A tryptophan on a strand near the N terminus is the landmark of this site on a bacterial ammonia monooxygenase, a surface of strands and loops that mixes aromatic, polar and charged side chains. The binder is a 121-residue nanobody. Every structure and effect on binding described here comes from computation, and none from experiment.

Target, possibly one domain of the protein: MKLRRWGDRAGEREGLTFWCPGCQGPHAVTTRGPGAWTFNGDLDAPVFSPSVLVQAEYPDGRRVCHSFVGMGGAPAGHIVFLSDCTHALAGQTVPLPDWPGT

Starting nanobody: QWQLVESGGGLVQAGGSLRLSCTASGFTSPILFFAWYRQTAGNEREWVAFIDIDGRGDYAKSVKGRFTISRDNAKNTVYLQMNSLKPEDTAVYYCATLWQRRGTNEERRYWGQGTPVTVSS

Co-folded model of the target and the binder:
């Protein structure tokens, strides 16, 4: 399964998580609530808009993962990584994987 | 100023158990997600476990069935119960958050300092 659903107990926000092969870890999008992404409703070939930008601060610099899922040059069921990513998949398009450890 | 503080690491014999804790402070909104990563010398950090705000956990294949992630939202704390430890589990364990400020669509990731775990054979 590519996507997992989440919601907070207050019901103010909900969304989805996916496994990012570039960061080798989960990323989250909010699909209802403030700052929500649009989502096409397809759990097997998701499209999120706008891009997914994740930033992490390390002592030796910032890490960036910036991607489009199912759009922006990524075909259905794929993720494309923009050139500003600091990981090995920068500039590449790959299949969006299932969550590991199933 | 935000802070993530891990604790509970140490030296343990193979087959033993440890419980790691990580407490978040200084965040202006609830922590949506916690994760545990681990790192050995010369390697990238490896994802171990993830827990979302409603308490559902996921695990890397190498630890599934042996490790359990949990959280206490009132204490803003995530735990990793590590059972049946193997020498291959020796690493520095890092707590991470996946945090979004309300009203934005940008995700920020924050890390703790790490807590070392050594599993002797």
């Amino acid at each position: 399964m590519k996507l997992r659903r989440w919601g907070d107990r207050a019901g103010e926000r909900e969304g989805l998580t996916f496994w990012c092969p570039g960061c080798q870890g989960p990323h989250a999008v909010t699909t209802r609530g403030p700052g929500a992404w649009t989502f096409n409703g397809d759990l097997d070939a998701p499209v999120f808009s706008p891009s997914v930008l994740v930033q992490a601060e390390y002592p030796d610099g910032r890490r960036v993962c910036h991607s489009f899922v199912g759009m922006g040059g990524a075909p259905a069921g794929h993720i494309v990584f923009l050139s500003d990513c600091t990981h090995a998949l920068a500039g590449q398009t790959v299949p969006l994987p299932d969550w590991p450890g199933t | 100023q935000w802070q993530l503080v891990e604790s509970g690491g140490g030296l343990v014999q193979a087959g033993g158990s440890l419980r790691l804790s990580c407490t978040a402070s200084g965040f202006t909104s609830p922590i949506l997600f916690f994760a545990w990563y681990r790192q050995t010398a010369g390697n990238e950090r490896e994802w171990v476990a993830f827990i979302d705000i409603d308490g559902r956990g996921d695990y890397a294949k190498s630890v599934k069935g042996r490790f359990t992630i949990s959280r206490d939202n009132a204490k803003n704390t995530v735990y990793l119960q590590m059972n049946s430890l193997k020498p291959e589990d020796t690493a520095v364990y890092y707590c991470a958050t996946l945090w979004q400020r309300r009203g934005t669509n940008e995700e920020r990731r924050y890390w703790g300092q790490g807590t070392p775990v050594t599993v002797s054979s």

Numbering runs sequentially along each chain, with no antibody scheme. At the outset, the binder's CDR1 lies against that tryptophan, target W6. CDR2 meets target R4, T17, P26 and W99, while CDR3 pairs backbone to backbone with target L53 and Q55. Each candidate is made from, and compared with, the template, meaning the best design so far. All substitutions are in the binder.

Problem: What does L32Y, an aromatic replacement for a CDR1 leucine, do?

Solution: Predicted affinity is higher, and this candidate becomes the template. Tyrosine rests against target W6 and R13, as leucine did, and its ring may offer them a broader surface. Contacts also shift in CDR3, so the gain need not be local.

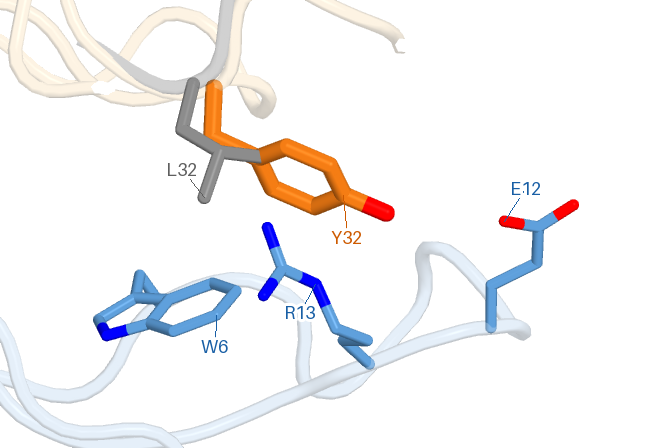
L32Y beside target W6, E12 and R13, with the old side chain gray, the new one orange and the target's residues blue. Only one of the repeated predictions is pictured each time, with dashes for its possible hydrogen bonds; only those that persist from model to model count as bonds in the text.

Problem: How do the conservative substitutions F50Y in CDR2 and R108K in CDR3 fare together?

Solution: The candidate is predicted to bind more weakly. Binder Y50 stays against target P26 and W99 but trades packing with T17 for a hydrogen bond. Binder R108 sat near the like-charged target R62, whereas lysine just grazes target Q55. The added hydroxyl may suit its largely nonpolar surroundings poorly, though either substitution could be responsible.

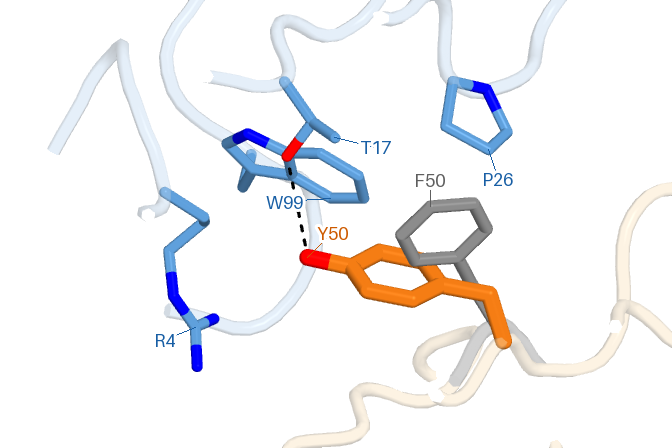
F50Y with target R4, T17, P26 and W99.

Problem: What follows when L98V shortens a CDR3 side chain?

Solution: The substitution is predicted to be harmful. Leucine reaches target H27, while valine finds no lasting partner, probably because it is too short to span the gap. Elsewhere, binder D54 loses its hydrogen bond to the backbone of target G7.

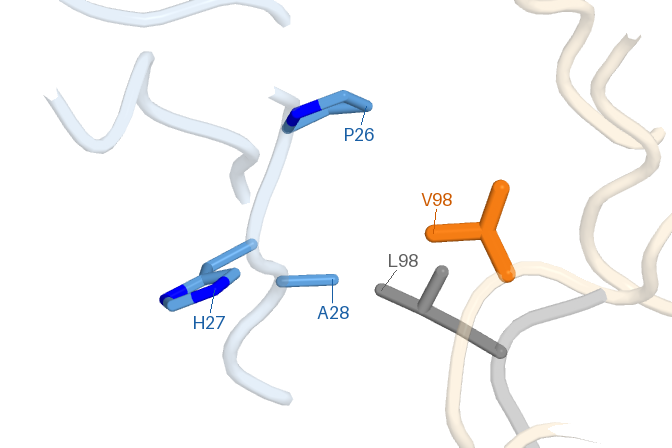
L98V with target P26, H27 and A28.

Problem: What is the effect of R56Y in CDR2 with L98M in CDR3?

Solution: Predicted affinity is lower. Replacing binder R56 removes a positive charge near target R4, but tyrosine makes no stable contact in return. Methionine lies against target P26 instead of H27, and binder F50 parts from target T17. Disturbed packing may outweigh any relief of repulsion.

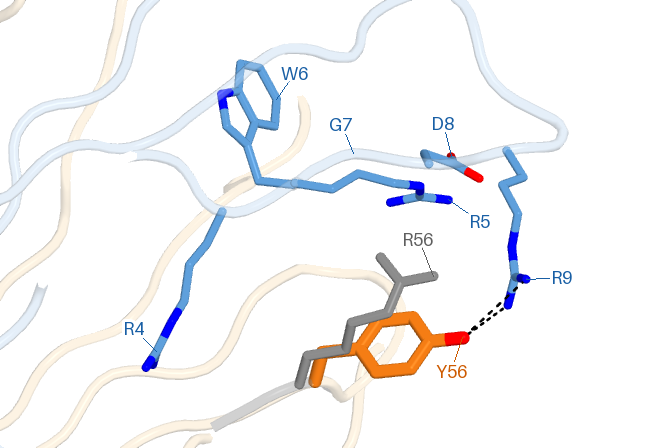
R56Y beside the target stretch from R4 to R9.

Problem: How does CDR3 respond to G103Y and R108Q?

Solution: The pair is predicted to be harmless, and the template stays. Glutamine removes the like charge near target R62, settles against target Q55 and hydrogen-bonds to its backbone. Binder G103 only brushed target P34 and G35, and tyrosine holds no contact there. The apparently better chemistry at binder position 108 brings no net gain in this combination.

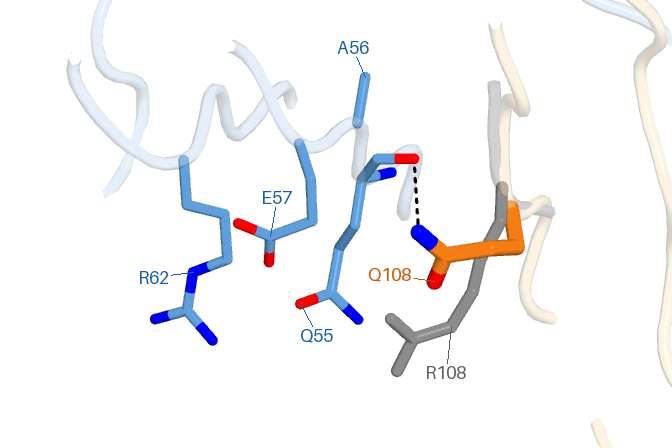
R108Q with target Q55, A56, E57 and R62.

Problem: What happens when F50A and Y59E replace two CDR2 aromatics?

Solution: This candidate is expected to be a weaker binder. Binder F50 covers target T17, P26 and W99, whereas alanine scarcely reaches P26. Binder Y59 had only a glancing contact with target G101, and glutamate has no steady one. Losing the ring at position 50 is the likelier cause, although it is not tested alone.

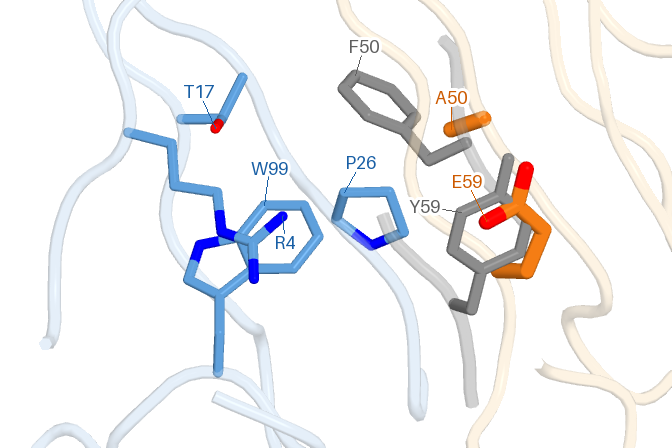
F50A and Y59E with target R4, T17, P26 and W99.

Problem: What comes of Y32L, restoring the CDR1 leucine, together with E107L in CDR3?

Solution: Predicted affinity is far higher, and the candidate is the new template. Binder E107 lay against target A28. Leucine instead nestles against target W37 and V54, keeping the backbone pairing with Q55 but not L53. Binder L32 now meets target A28 and T30 instead of W6 and R13. Because this candidate differs from the start only by E107L, that substitution earns the credit. A hydrophobic patch probably prefers leucine to a carboxylate, which is costly to strip of water.

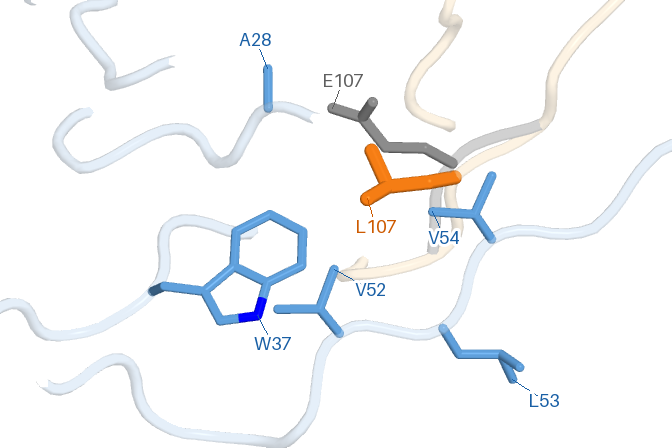
E107L with target A28, W37, V52, L53 and V54.

Problem: Do Y59F in CDR2 and R109K in CDR3 alter the prediction?

Solution: Predicted affinity is about the same, so neither is kept. Lysine preserves the backbone pairing with target Q55 and the contact with A56, but drops arginine's hydrogen bond to the backbone of target P26, which therefore looks dispensable. Binder position 59 goes from skimming target P100 to having no regular partner.

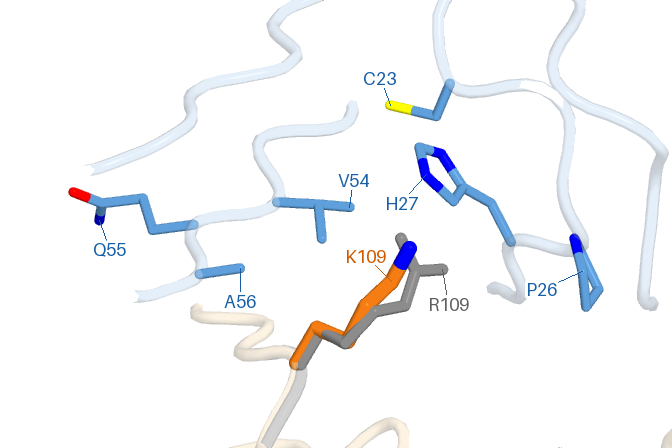
R109K with target C23, P26, H27, V54, Q55 and A56.

Problem: What do the larger side chains of D54W in CDR2 and T104H in CDR3 bring?

Solution: The candidate is less likely to bind, by the model. Binder D54 touches target W6 and hydrogen-bonds to the backbone of G7. Tryptophan touches both but loses the bond, and bulk may be a poor exchange for it. Binder position 104 stays at the fringe, near target G35.

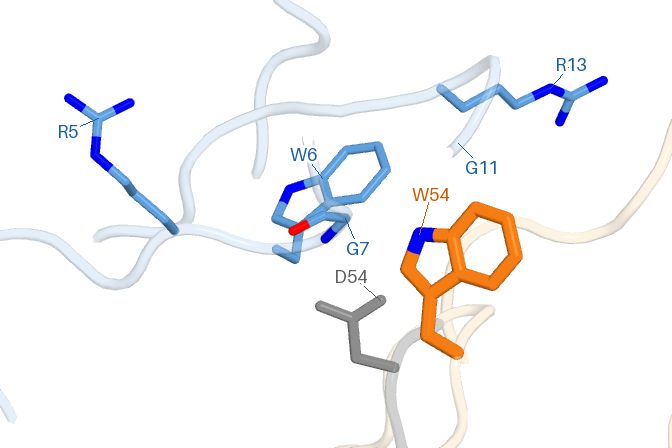
D54W with target R5, W6, G7, G11 and R13.

Problem: Where do L98W and R102A, both in CDR3, leave the design?

Solution: It is expected to bind about as well, and the template stands. Tryptophan keeps leucine's contacts with target H27 and A28, reaches V54 and hydrogen-bonds to the A28 backbone. Alanine gives up both a salt bridge to target E12 and a like-charge approach to R13. Binder R109 also loses its hold on target P26 and A56, so gains and losses may cancel.

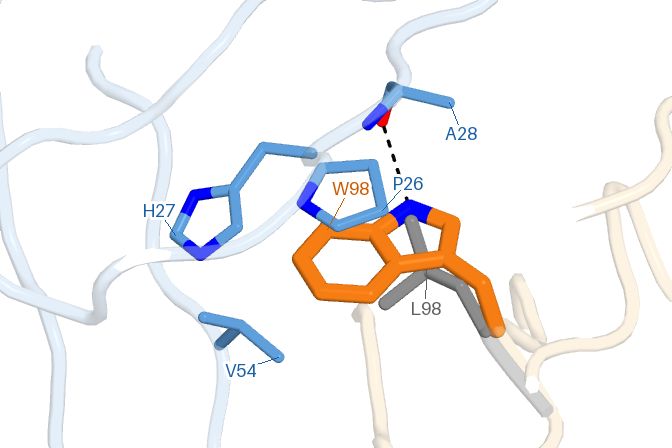
L98W with target P26, H27, A28 and V54.

Problem: What does P30R do in CDR1?

Solution: It is predicted to be harmless, with no gain to carry forward. Proline leans on target R13, while arginine hardly meets it. That proline contact seems to matter little.

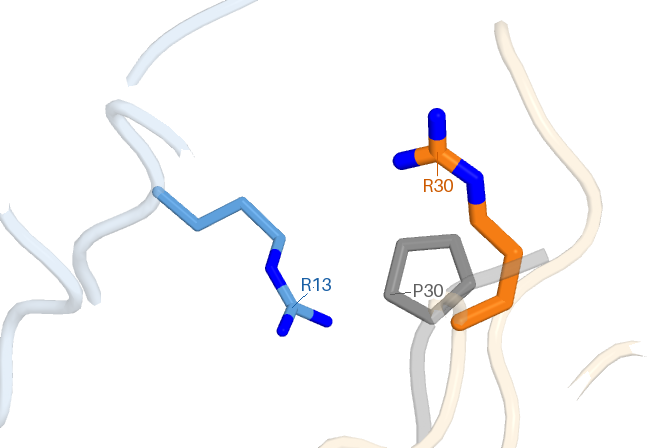
P30R with target R13.

Problem: What if P30R comes with L107F in CDR3?

Solution: This candidate is predicted to bind more tightly, and both substitutions enter the template. Phenylalanine keeps leucine's contact with target W37, exchanges V54 for A28, and pairs its backbone with both L53 and Q55. Binder R30 leaves target R13 for D8 and A10, forming a salt bridge with D8. Since P30R alone changes little, L107F appears to be needed for the gain, although the new salt bridge may share in it.

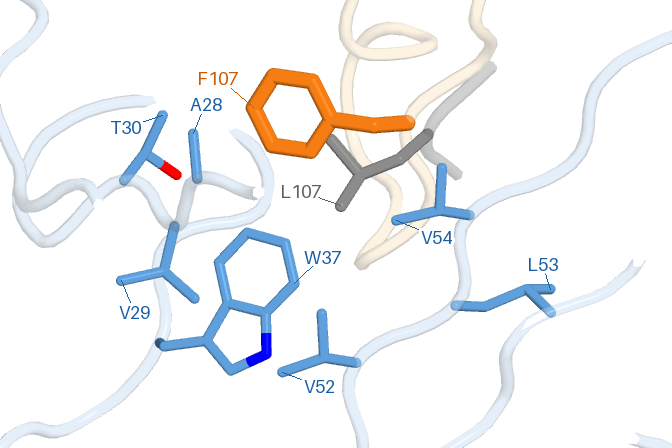
L107F with target A28, V29, T30, W37, V52, L53 and V54.

Problem: How does the polar exchange T104Q in CDR3 turn out?

Solution: Predicted affinity is essentially unchanged, and threonine stays. Either side chain merely skirts target G35 and W37. Nearby contacts appear, including binder F107 with target V29, without evident benefit.

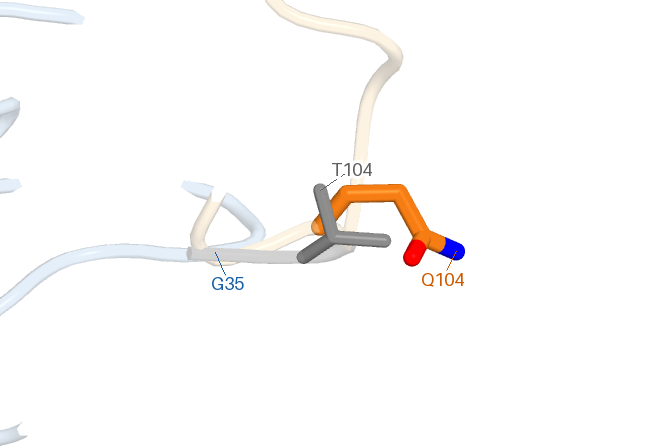
T104Q with target G35.

Problem: What results from F33L in CDR1 combined with F50Y in CDR2?

Solution: The pair is predicted to be harmful. Binder F33 spans target W6, T17 and A28, whereas leucine meets only P26. Binder Y50 keeps phenylalanine's partners, target T17, P26 and W99. The contacts point toward F33L, but F50Y also appears in an earlier candidate with lower predicted affinity, so it cannot be cleared.

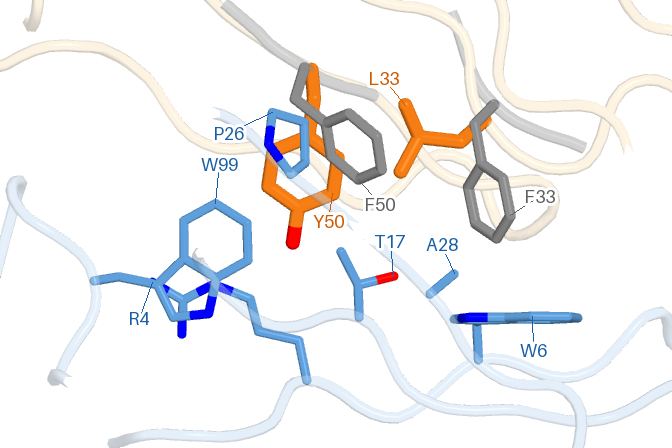
F50Y and F33L with target R4, W6, T17, P26, A28 and W99.

Problem: How does a candidate with I53N in CDR2 and F107M in CDR3 compare?

Solution: It is predicted to bind more weakly. Methionine touches target W37 and V54 but gives up A28 and the backbone pairing with L53, much as leucine did. Binder position 53 moves from target D8 to W6, and binder R30 loses its salt bridge to D8. A flexible chain may fill the patch less well than a ring, or the losses around target D8 may be the cause.

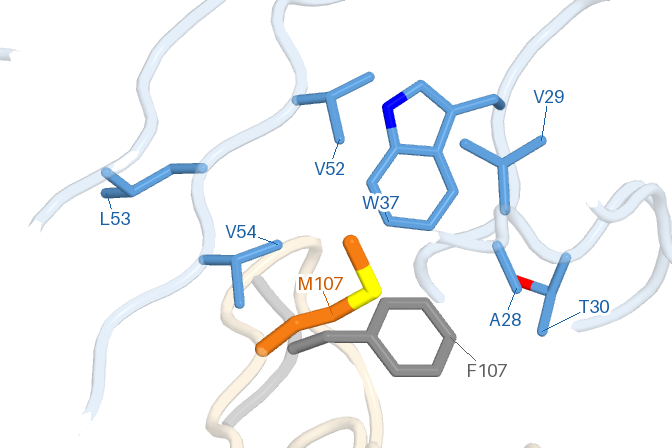
F107M with target A28, V29, T30, W37, V52, L53 and V54.

Problem: What is the outcome of F33D in CDR1 with R102F in CDR3?

Solution: Predicted affinity is far lower. Aspartate keeps none of the ring's contacts with target W6, T17 and A28. Binder F102 retains arginine's contact with target P34 and adds R13. The likely damage comes from putting a small charged group where a ring covered mostly nonpolar surface.

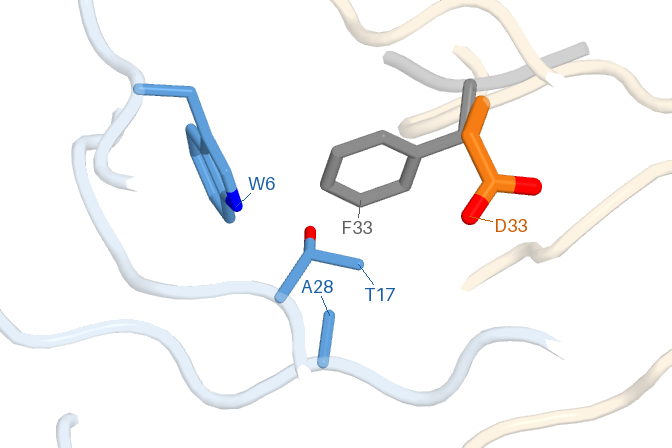
F33D with target W6, T17 and A28.

Problem: What about F33P in CDR1 with the charge reversal E106R in CDR3?

Solution: The candidate is expected to be a much weaker binder. Proline loses touch with target W6, T17 and A28, and may also distort the loop. Binder R106 remains against target L53 but lacks glutamate's hydrogen bond to Q55. Both may contribute, though every candidate that replaces binder F33 falls behind its template.

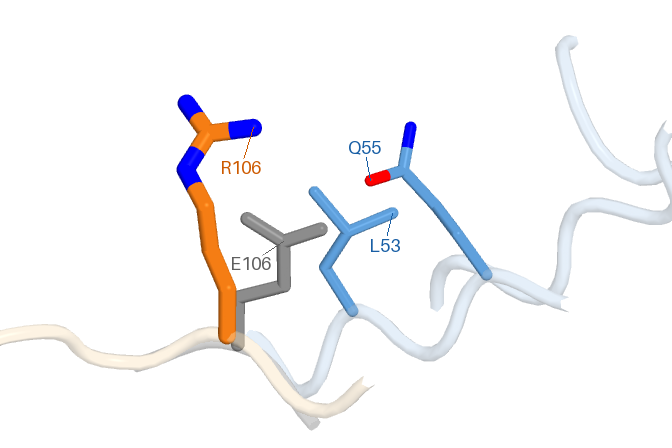
E106R with target L53 and Q55.

Problem: What does S29Y change in CDR1?

Solution: It is predicted to be harmless, and the template is retained. Serine only grazes target R13, while tyrosine lies against it. Binder R102 also gains a salt bridge to target E12. The contacts do not explain why no benefit follows.

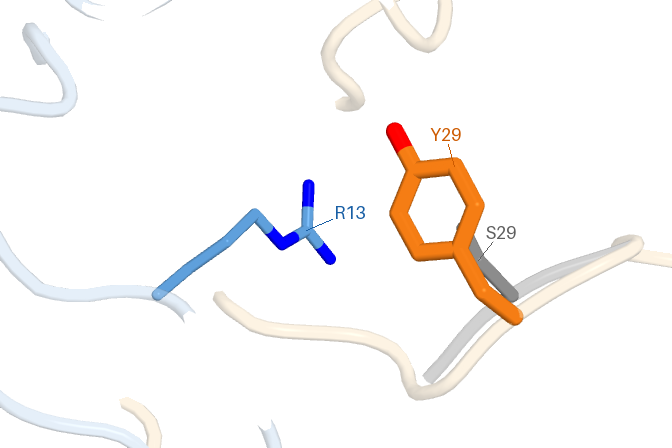
S29Y with target R13.

The best design overall carries P30R and E107F relative to the start. Its predicted affinity is far higher, and its interface is modelled with confidence.

Final nanobody: QWQLVESGGGLVQAGGSLRLSCTASGFTSRILFFAWYRQTAGNEREWVAFIDIDGRGDYAKSVKGRFTISRDNAKNTVYLQMNSLKPEDTAVYYCATLWQRRGTNEFRRYWGQGTPVTVSS

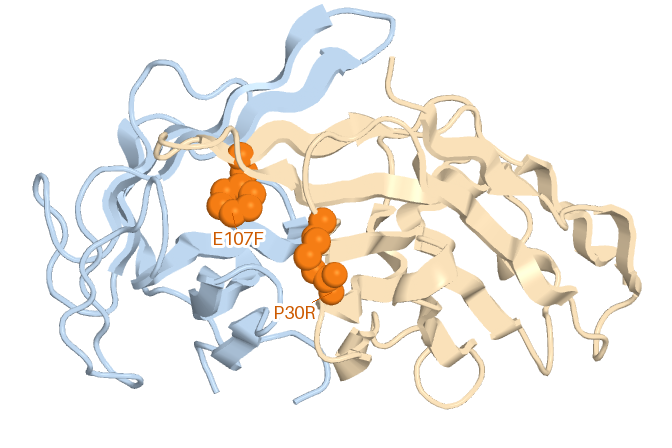
The whole final complex, with the target pale blue, the binder pale orange and the side chains that differ from the start as orange spheres.

For this target, the predictions most clearly favor a hydrophobic side chain at binder position 107, against target W37, where the CDR3 backbone pairs with the strand bearing target L53 and Q55. Leucine does far better than glutamate there, and phenylalanine does best, in the company of a binder R30 that reaches target D8.

They also favor phenylalanine at binder position 33, over target W6, T17 and A28, and at position 50, over target T17, P26 and W99, although that evidence comes from paired substitutions. With the same caution, binder D54 and E106 are worth keeping for their hydrogen bonds to target G7 and Q55, respectively. Binder position 98 appears to need a hydrophobic side chain that reaches target H27, as leucine and tryptophan do.

The predictions argue against glutamate at binder position 107, valine at 98, removal of the ring at 33 or 50, and possibly a hydroxyl on the ring at 50. They show little to gain from the substitutions tried at the binder's peripheral positions 29, 59, 103 and 104.